Interviewer: The target is SsrA-binding protein from Pelotomaculum thermopropionicum: MAVKVVTENRRARHEYHILETFEAGLALRGTEVKSLRAGKASLQDSFARVENGELLLYNMHISPYEQGNQFNHEPKRTRRLLMHKYEILRLMGKTREKGLALIPLKVYFKNGLAKIELALAKGKKIYDRREDIASRDARREIDRAIKERMRLH

The starting minibinder is: MKSLEDQFLEILYDLMKEIEKEAEEGSVEYEKESPDNLYGKITYKVDGEERVKTLILKDGKLIVQ

Folding the sequences together gives this model.
């Protein structure tokens, strides 16, 4: 069955190592659905968190619908992601681990319903750019701090 | 332990998954005013006919329509 991808978070793979991916439903208002079908959305700088047992998506931009009036939506309003409670609790436990985040990779339509591909991801270290002299000096300091924090008694 | 909010969200998700099996197109709306005031609506088409499922949590009552 055809899946219609609306947009992808291309920078996520530059900034994170992707450990696992999950599918979540995306709850939308009517004007948001119309704008999303028109491709007027961005996942840049967006992220998800489990808060009080809710899986919430922050900073996803969906442009106002041009024919919408006083009933339009706020473009970056926090949105609810829909997933089984046991999976939400599992993600809550996993994101308590240091350095792990929930990052949306793409938004798509599956049988007409909006979905998010959500990633459990680990941020890449800034000093992986070895050719930058300033980064090399910062890397040396970061490496010392990391080694001291990672040492156990 | 399942609060009414947790039950609401599980029912909404289960409805979405069931509708997904048969729907041609649709949308899911979700609004939370408070943990005790929730609204969900799934609008969808099956065989060209529009259908609606509404889920409401209000004043400690969970209503499926």
């Amino acid at each position: 069955m055809a899946v219609k991808v609306v947009t992808e978070n291309r920078r996520a793979r530059h900034e994170y190592h992707i450990l696992e991916t999950f599918e979540a439903g995306l709850a939308l208002r009517g004007t948001e659905v119309k704008s999303l079908r028109a491709g007027k959305a961005s996942l840049q700088d967006s992220f998800a968190r489990v808060e009080n047992g809710e899986l919430l998506l922050y900073n996803m931009h969906i442009s106002p619908y041009e024919q919408g009036n006083q009933f339009n939506h706020e473009p970056k309003r926090t949105r609810r992601l829909l997933m089984h409670k046991y999976e939400i609790l599992r993600l809550m436990g996993k994101t308590r681990e240091k350095g792990l985040a929930l990052i949306p990779l793409k938004v798509y339509f599956k049988n007409g319903l909006a979905k998010i591909e959500l990633a459990l991801a680990k941020g890449k270290k800034i000093y992986d750019r070895r050719e930058d002299i300033a980064s090399r000096d910062a890397r040396r300091e970061i490496d010392r701090a990391i080694k001291e924090r990672m040492r156990l008694h | 332990m399942k609060s009414l909010e947790d039950q609401f969200l599980e029912i909404l998700y289960d409805l979405m998954k069931e509708i997904e099996k048969e729907a041609e197109e649709g949308s899911v709306e979700y609004e939370k005013e408070s943990p005790d005031n929730l609204y969900g609506k799934i609008t969808y088409k099956v065989d060209g006919e529009e259908r609606v499922k509404t889920l409401i949590l209000k004043d400690g009552k969970l209503i499926v329509q």

All structures and outcomes here come from computed predictions, not from measurements.

The first trial puts threonine in place of binder Gly26, whose backbone hydrogen-bonds to target Arg37. Is that harmful or helpful?

Designer: Harmful, in the prediction, so the starting design remains the template, the design we build on. No reliable binding pose emerges, perhaps because this close backbone approach leaves little room for a side chain.

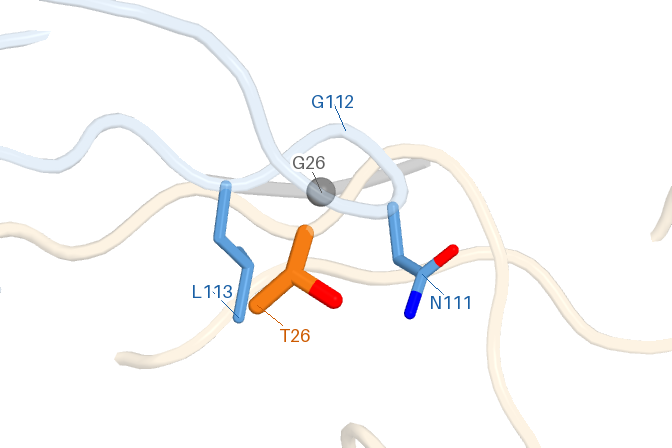
Threonine in place of Gly26, overlaid on the template's pose, with the old residue gray, the new orange, and target Asn111, Gly112 and Leu113 blue. The close-ups each come from a single predicted structure, whose polar contacts are dashed; a bond that most other predictions lack is treated as absent in the text.

Interviewer: Binder Glu25 only grazes target Arg37, Asn111 and Gly112. Would you expect leucine in its place to help?

Designer: No, it should hinder engagement. The binder cannot be placed with confidence, and those faint contacts don't explain why.

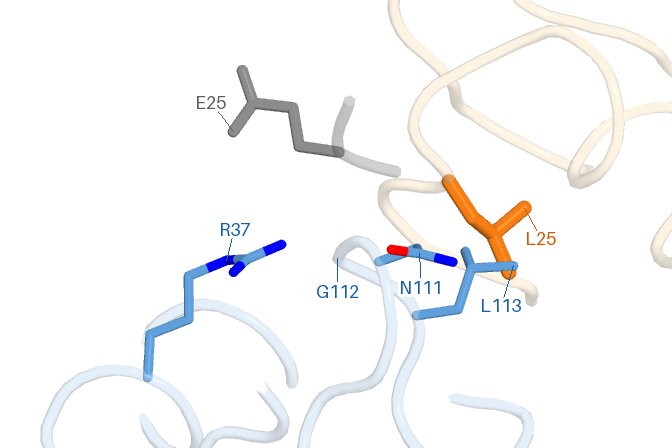
Leucine in place of Glu25, overlaid on the template's pose near target Arg37, Asn111 and Gly112.

Interviewer: Binder Glu10 rests against target Lys85 and hydrogen-bonds to its backbone. Does aspartate in its place lose or gain affinity?

Designer: It gains a great deal of predicted affinity and becomes the template. Asp10 keeps the hydrogen bond and lies against target His84, which binder Asp14 now also touches and hydrogen-bonds to. Binder Leu9 shifts from target Arg80 to Lys85. The shorter side chain probably lets the helix seat better.

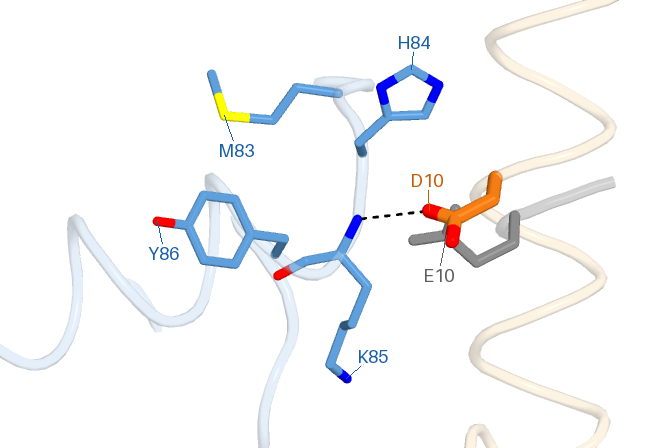
Aspartate in place of Glu10, beside target His84 and Lys85.

Interviewer: Take glutamine in place of Met16, which touches target Gly25, Leu113 and Lys115, and tyrosine in place of Val28, which touches target Leu82 and pairs backbones with Leu28. Is this predicted to bind better?

Designer: No, far worse, with no dependable pose. Tyrosine may crowd the backbone pairing, though neither substitution is tested alone.

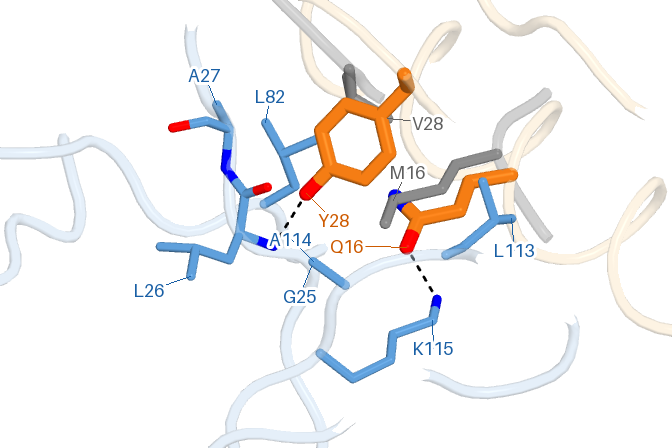
Glutamine and tyrosine in place of Met16 and Val28, near target Gly25, Leu82 and Leu113.

Interviewer: What about phenylalanine in place of that same Met16, with histidine in place of Glu24, which skims target Asn111 and Gly112? Is this the better binder?

Designer: No, it is predicted comparable, and the template stays. Phe16 meets the same three target residues as methionine, and His24 remains peripheral. The patch apparently accepts either hydrophobic shape.

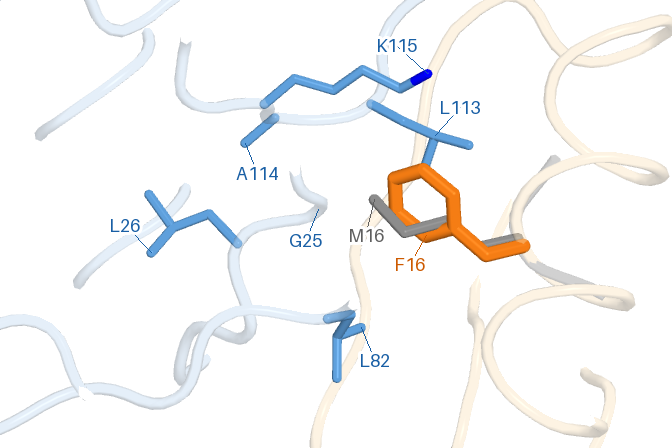
Phenylalanine in place of Met16, near target Gly25, Leu113 and Lys115.

Interviewer: Binder Glu20 forms salt bridges with target Lys110 and Lys115, while binder Ile42 brushes target Leu113. Is phenylalanine in place of Glu20, with tyrosine in place of Ile42, harmful or helpful?

Designer: Very harmful, by prediction, leaving no credible pose. Removing an acid from beside two lysines is a plausible cause, but the tyrosine may contribute.

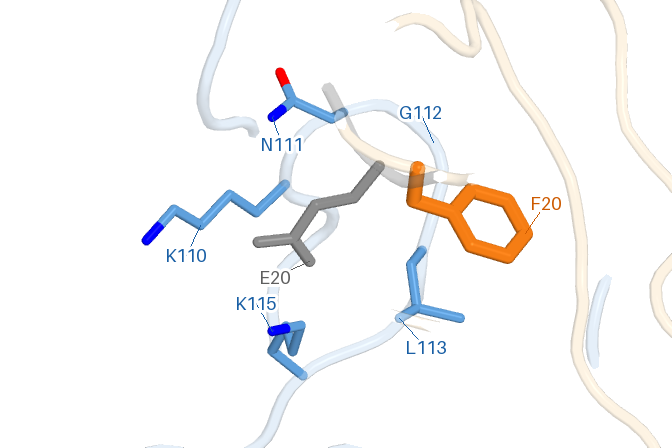
Phenylalanine in place of Glu20, near target Lys110 and Lys115.

Interviewer: The template's Gly26 hydrogen-bonds through its backbone to target Arg37 and Gly112. Should tyrosine there help, alongside threonine in place of the peripheral Glu24?

Designer: No, it should hinder engagement severely. No convincing complex forms, possibly because the ring cannot fit where glycine sits, although the threonine's share is unknown.

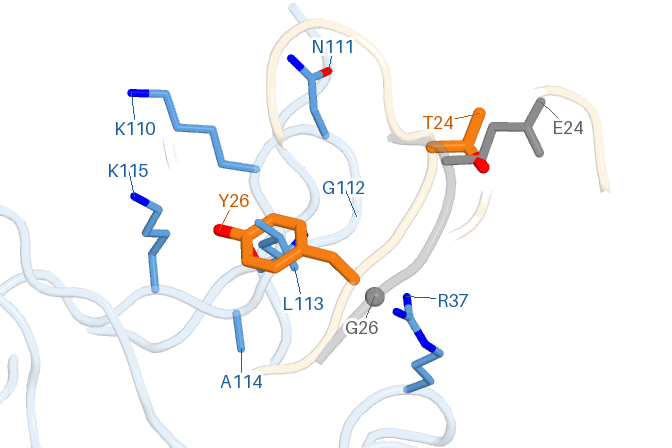
Tyrosine and threonine in place of Gly26 and Glu24, overlaid on the template's pose near target Arg37 and Gly112.

Interviewer: Consider the smaller alanine in place of Gly26, with glutamate in place of Asp10, which contacts target His84 and Lys85. Is affinity lost or gained?

Designer: Predicted affinity falls sharply. Ala26 touches target Leu113 and keeps the Arg37 bond, but loses the one to Gly112. Glu10 hardly reaches target Lys85, and binder Asp14 loses its hydrogen bond to target His84. Undoing the favorable aspartate could explain much of this.

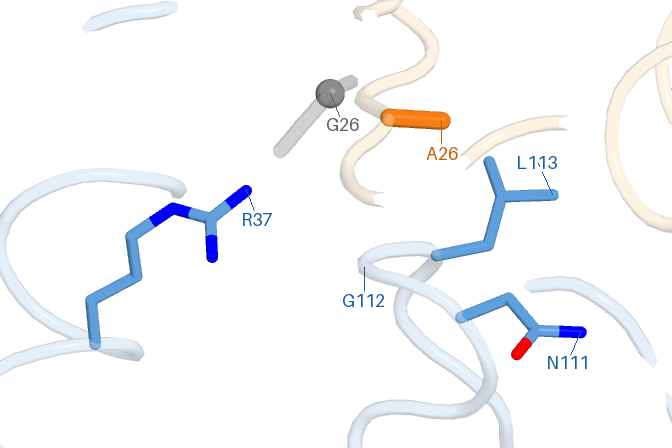
Alanine in place of Gly26, near target Arg37, Gly112 and Leu113.

Interviewer: Does affinity improve with glutamine in place of the salt-bridging Glu20 and alanine in place of the lightly engaged Glu24?

Designer: No, predicted affinity drops. Gln20 hydrogen-bonds to target Lys115, but both salt bridges disappear, while Ala24 stays peripheral. That suggests the lysine-flanked loop prefers a negative charge.

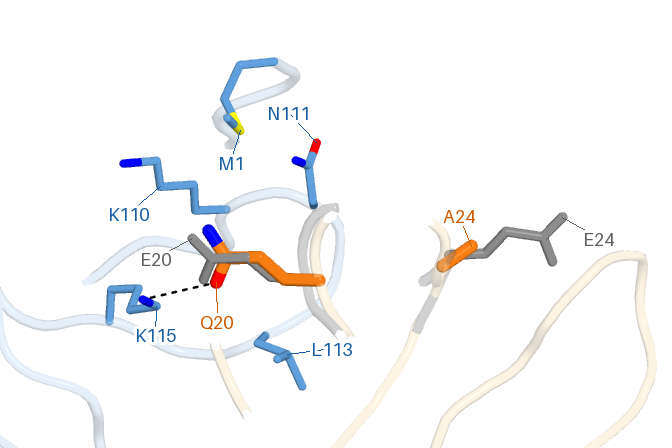
Glutamine and alanine in place of Glu20 and Glu24, near target Lys110, Asn111 and Lys115.

Interviewer: Is the binder better with glutamine in place of Asp10, by target His84, and leucine in place of Glu20, by those lysines?

Designer: No, it is predicted far worse, and its placement is uncertain. Two acids facing basic parts of the target go at once, and either loss could matter.

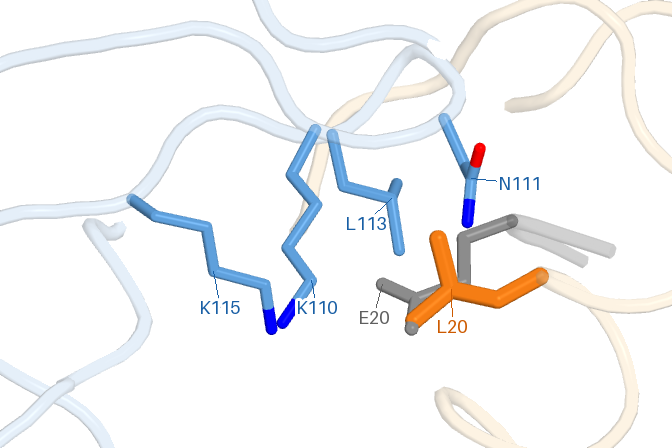
Leucine in place of Glu20, near target Lys110 and Lys115.

Interviewer: Binder Lys2 has no steady target contact, and binder Ser27 touches target Val33. Are methionine in place of Lys2 and tyrosine in place of Ser27 harmful or helpful?

Designer: Helpful, by prediction, and both enter the template. Met2 meets target Lys85, while Tyr27 spreads across target Arg29, Gly30 and Val33. Binder Leu9 returns to target Arg80. Covering more surface probably helps, though the credit can't be divided.

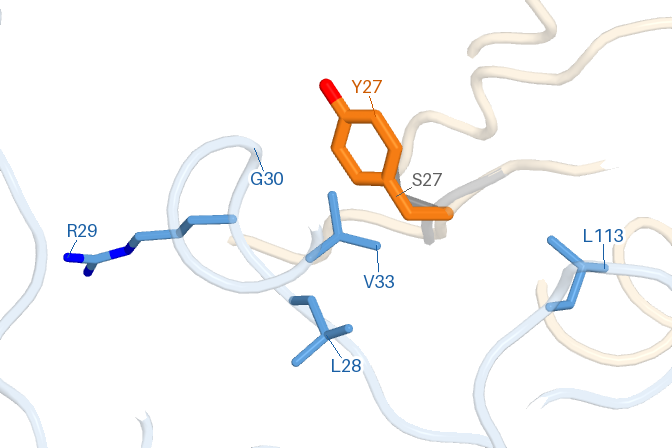
Tyrosine in place of Ser27, beside target Arg29, Gly30 and Val33.

Interviewer: Would you expect help from arginine in place of Leu9, now against target Arg80, and aspartate in place of Glu20, which contacts target Lys110, Asn111 and Lys115?

Designer: Yes, the pair should help, and it becomes the template. Arg9 hydrogen-bonds to target Gly53's backbone and touches Ile88, despite the positive Lys85 nearby. Asp20 keeps the salt bridge to target Lys115, adds bonds to the backbone of Gly112 and Leu113, and escapes the like charge of Glu23. Binder Ala23 also pairs with target Gly112. The shorter acid seems to draw that loop closer.

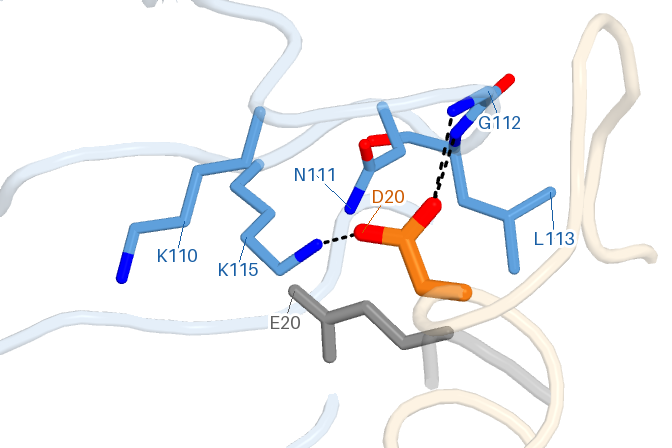
Aspartate in place of Glu20, beside target Gly112, Leu113 and Lys115.

Interviewer: Binder Gly26 and Val28 pair backbones with target Gly112 and Leu28, respectively. With tyrosine in place of Gly26 and tryptophan in place of Val28, is affinity lost or gained?

Designer: The predicted loss is large, with no trustworthy pose. Two bulky rings probably keep the strand beyond hydrogen-bonding distance.

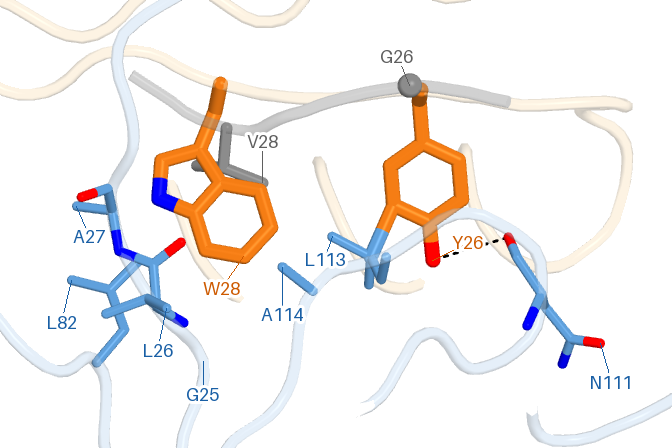
Tyrosine and tryptophan in place of Gly26 and Val28, near target Ala27, Leu82 and Leu113.

Interviewer: Does affinity improve with glutamate in place of both Asp20, bonded to the target's Gly112 loop, and Tyr27, which covers target Arg29, Gly30 and Val33?

Designer: No, computed affinity declines. Glu20 reaches both target lysines but gives up the bonds to Gly112 and Leu113, and Glu27 touches only target Val33. An extra salt bridge apparently cannot replace the close fit.

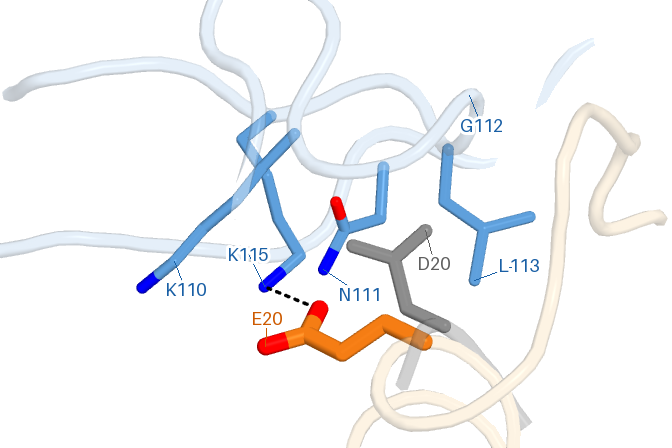
Glutamate in place of Asp20, near target Lys110, Gly112 and Lys115.

Interviewer: Take valine in place of Arg9, which contacts target Gly53 and Ile88, and threonine in place of Lys21, which grazes target Asn111. Is this the better binder?

Designer: No, it is predicted comparable, so the template stays. Val9 rests on target Arg80, and Thr21 remains marginal. Arginine looks dispensable, which hints that Asp20 drives their joint gain.

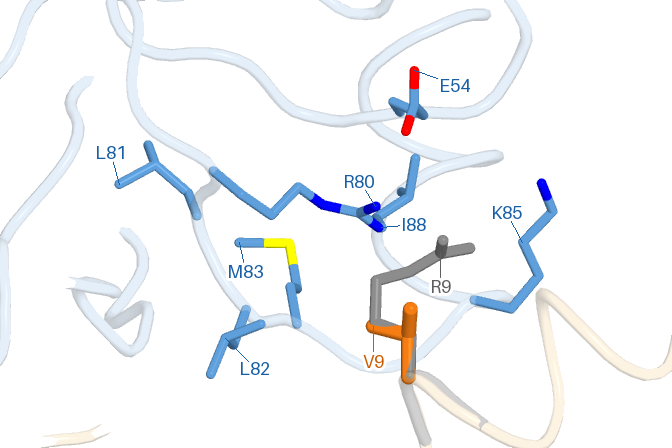
Valine in place of Arg9, near target Arg80, Lys85 and Ile88.

Interviewer: Binder Lys32 forms a salt bridge with target Glu54 and touches Arg80. Is glutamine there harmful or helpful, together with arginine in place of Asp10, by target His84 and Lys85?

Designer: Harmful, in the model. Arg10 scarcely meets target His84 and loses the Lys85 bond, while Gln32 trades its salt bridge for a hydrogen bond to target Arg80. Binder Arg9 takes over target Glu54, seemingly without making up for those losses.

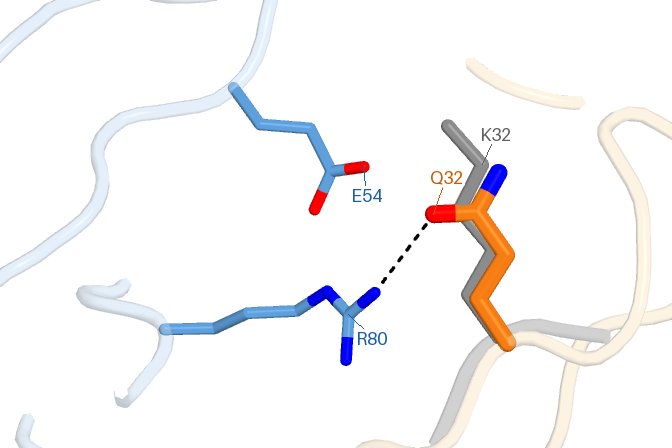
Glutamine in place of Lys32, beside target Glu54 and Arg80.

Interviewer: Binder Asp20 and Ala23 both hydrogen-bond to target Gly112. Should isoleucine in place of Asp20 and leucine in place of Ala23 help?

Designer: No, they should hinder engagement. Leu23 touches target Leu113, but Ile20 retains only its backbone bond to target Asn111, and even binder Gly26 lets go of target Gly112. Hydrophobic contact seems a poor exchange for that polar network.

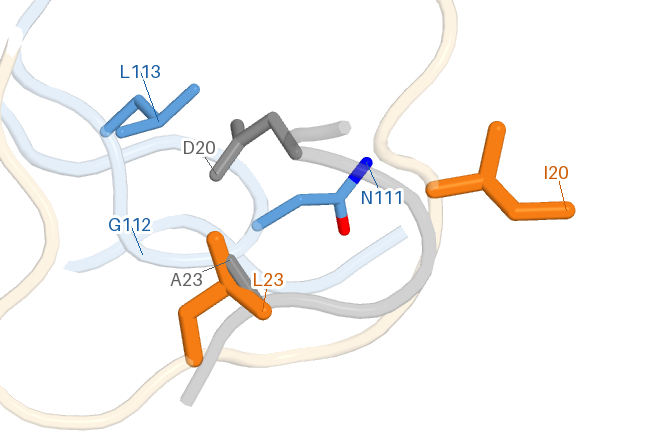
Isoleucine and leucine in place of Asp20 and Ala23, with the template overlaid on the new pose, near target Asn111, Gly112 and Leu113.

Interviewer: Binder Tyr30 lies against target Arg80 and Leu82. Does arginine there, with asparagine in place of the marginal Lys21, lose or gain affinity?

Designer: It loses much predicted affinity, and no pose is reliable. A positive charge beside target Arg80 may be repelled where the ring fits well, though that substitution isn't isolated.

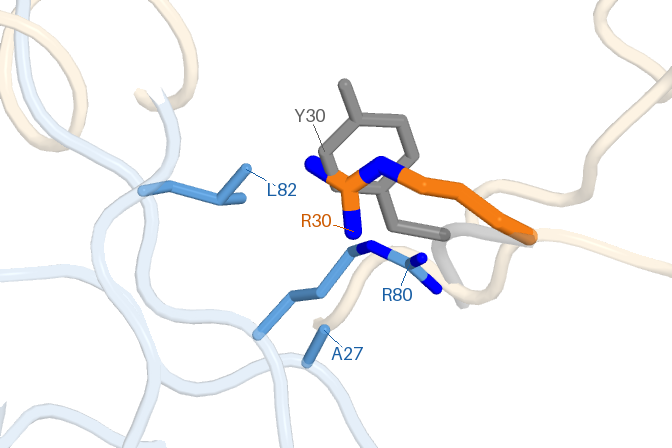
Arginine in place of Tyr30, overlaid on the template's pose near target Ala27, Arg80 and Leu82.

Interviewer: Binder Met16 touches target Gly25 and shares target Leu113 with binder Ile42. Does serine in place of Met16, with methionine in place of Ile42, improve affinity?

Designer: No, predicted affinity is about unchanged, and the template stays. Ser16 makes only glancing contacts, Met42 has no steady one, and binder Asp20 loses its salt bridge. Binder Val28 picks up target Leu82, but the contacts don't really explain this tolerance.

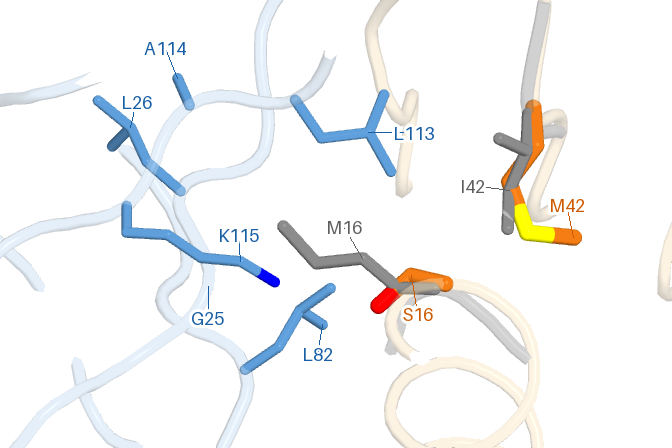
Serine and methionine in place of Met16 and Ile42, near target Gly25, Leu82 and Leu113.

Interviewer: Which design ranks best overall?

Designer: The one carrying Met2, Arg9, Asp10, Asp20 and Tyr27. It has a confidently modelled interface and is predicted far better than the start: MMSLEDQFRDILYDLMKEIDKEAEEGYVEYEKESPDNLYGKITYKVDGEERVKTLILKDGKLIVQ

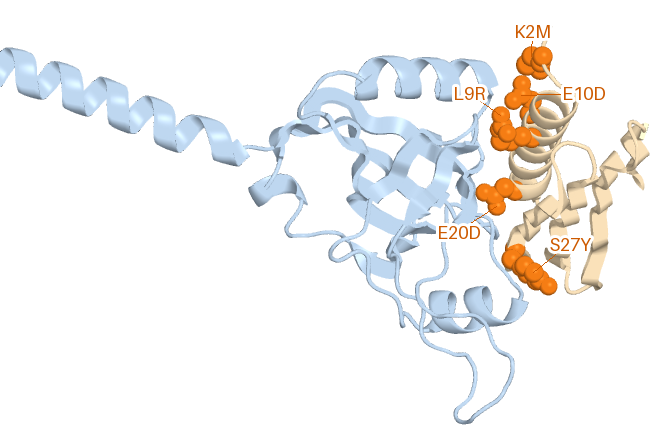
The final complex, with the target pale blue, the binder pale orange, and side chains that differ from the start as orange spheres.

Interviewer: What does this target want from a binder?

Designer: The predictions favor two short acids on the binder's helix: Asp10 against target His84 and Lys85, and Asp20 against the target stretch from Asn111 to Lys115. Asp10 has the clearest support, since its gain comes from a single substitution.

Along the binder's strand, they favor glycine at 26 and a compact valine at 28, where backbone meets backbone. They also favor tyrosines at 27 and 30, covering target Arg29 and Val33 on one side and Arg80 and Leu82 on the other, and possibly lysine at 32 opposite target Glu54. Much of this rests on paired substitutions. Binder positions 9 and 16 appear more forgiving.

The predictions argue against lengthening or neutralizing either aspartate, adding bulk at 26 or 28, putting leucine at 25, or putting arginine at 10 or 30.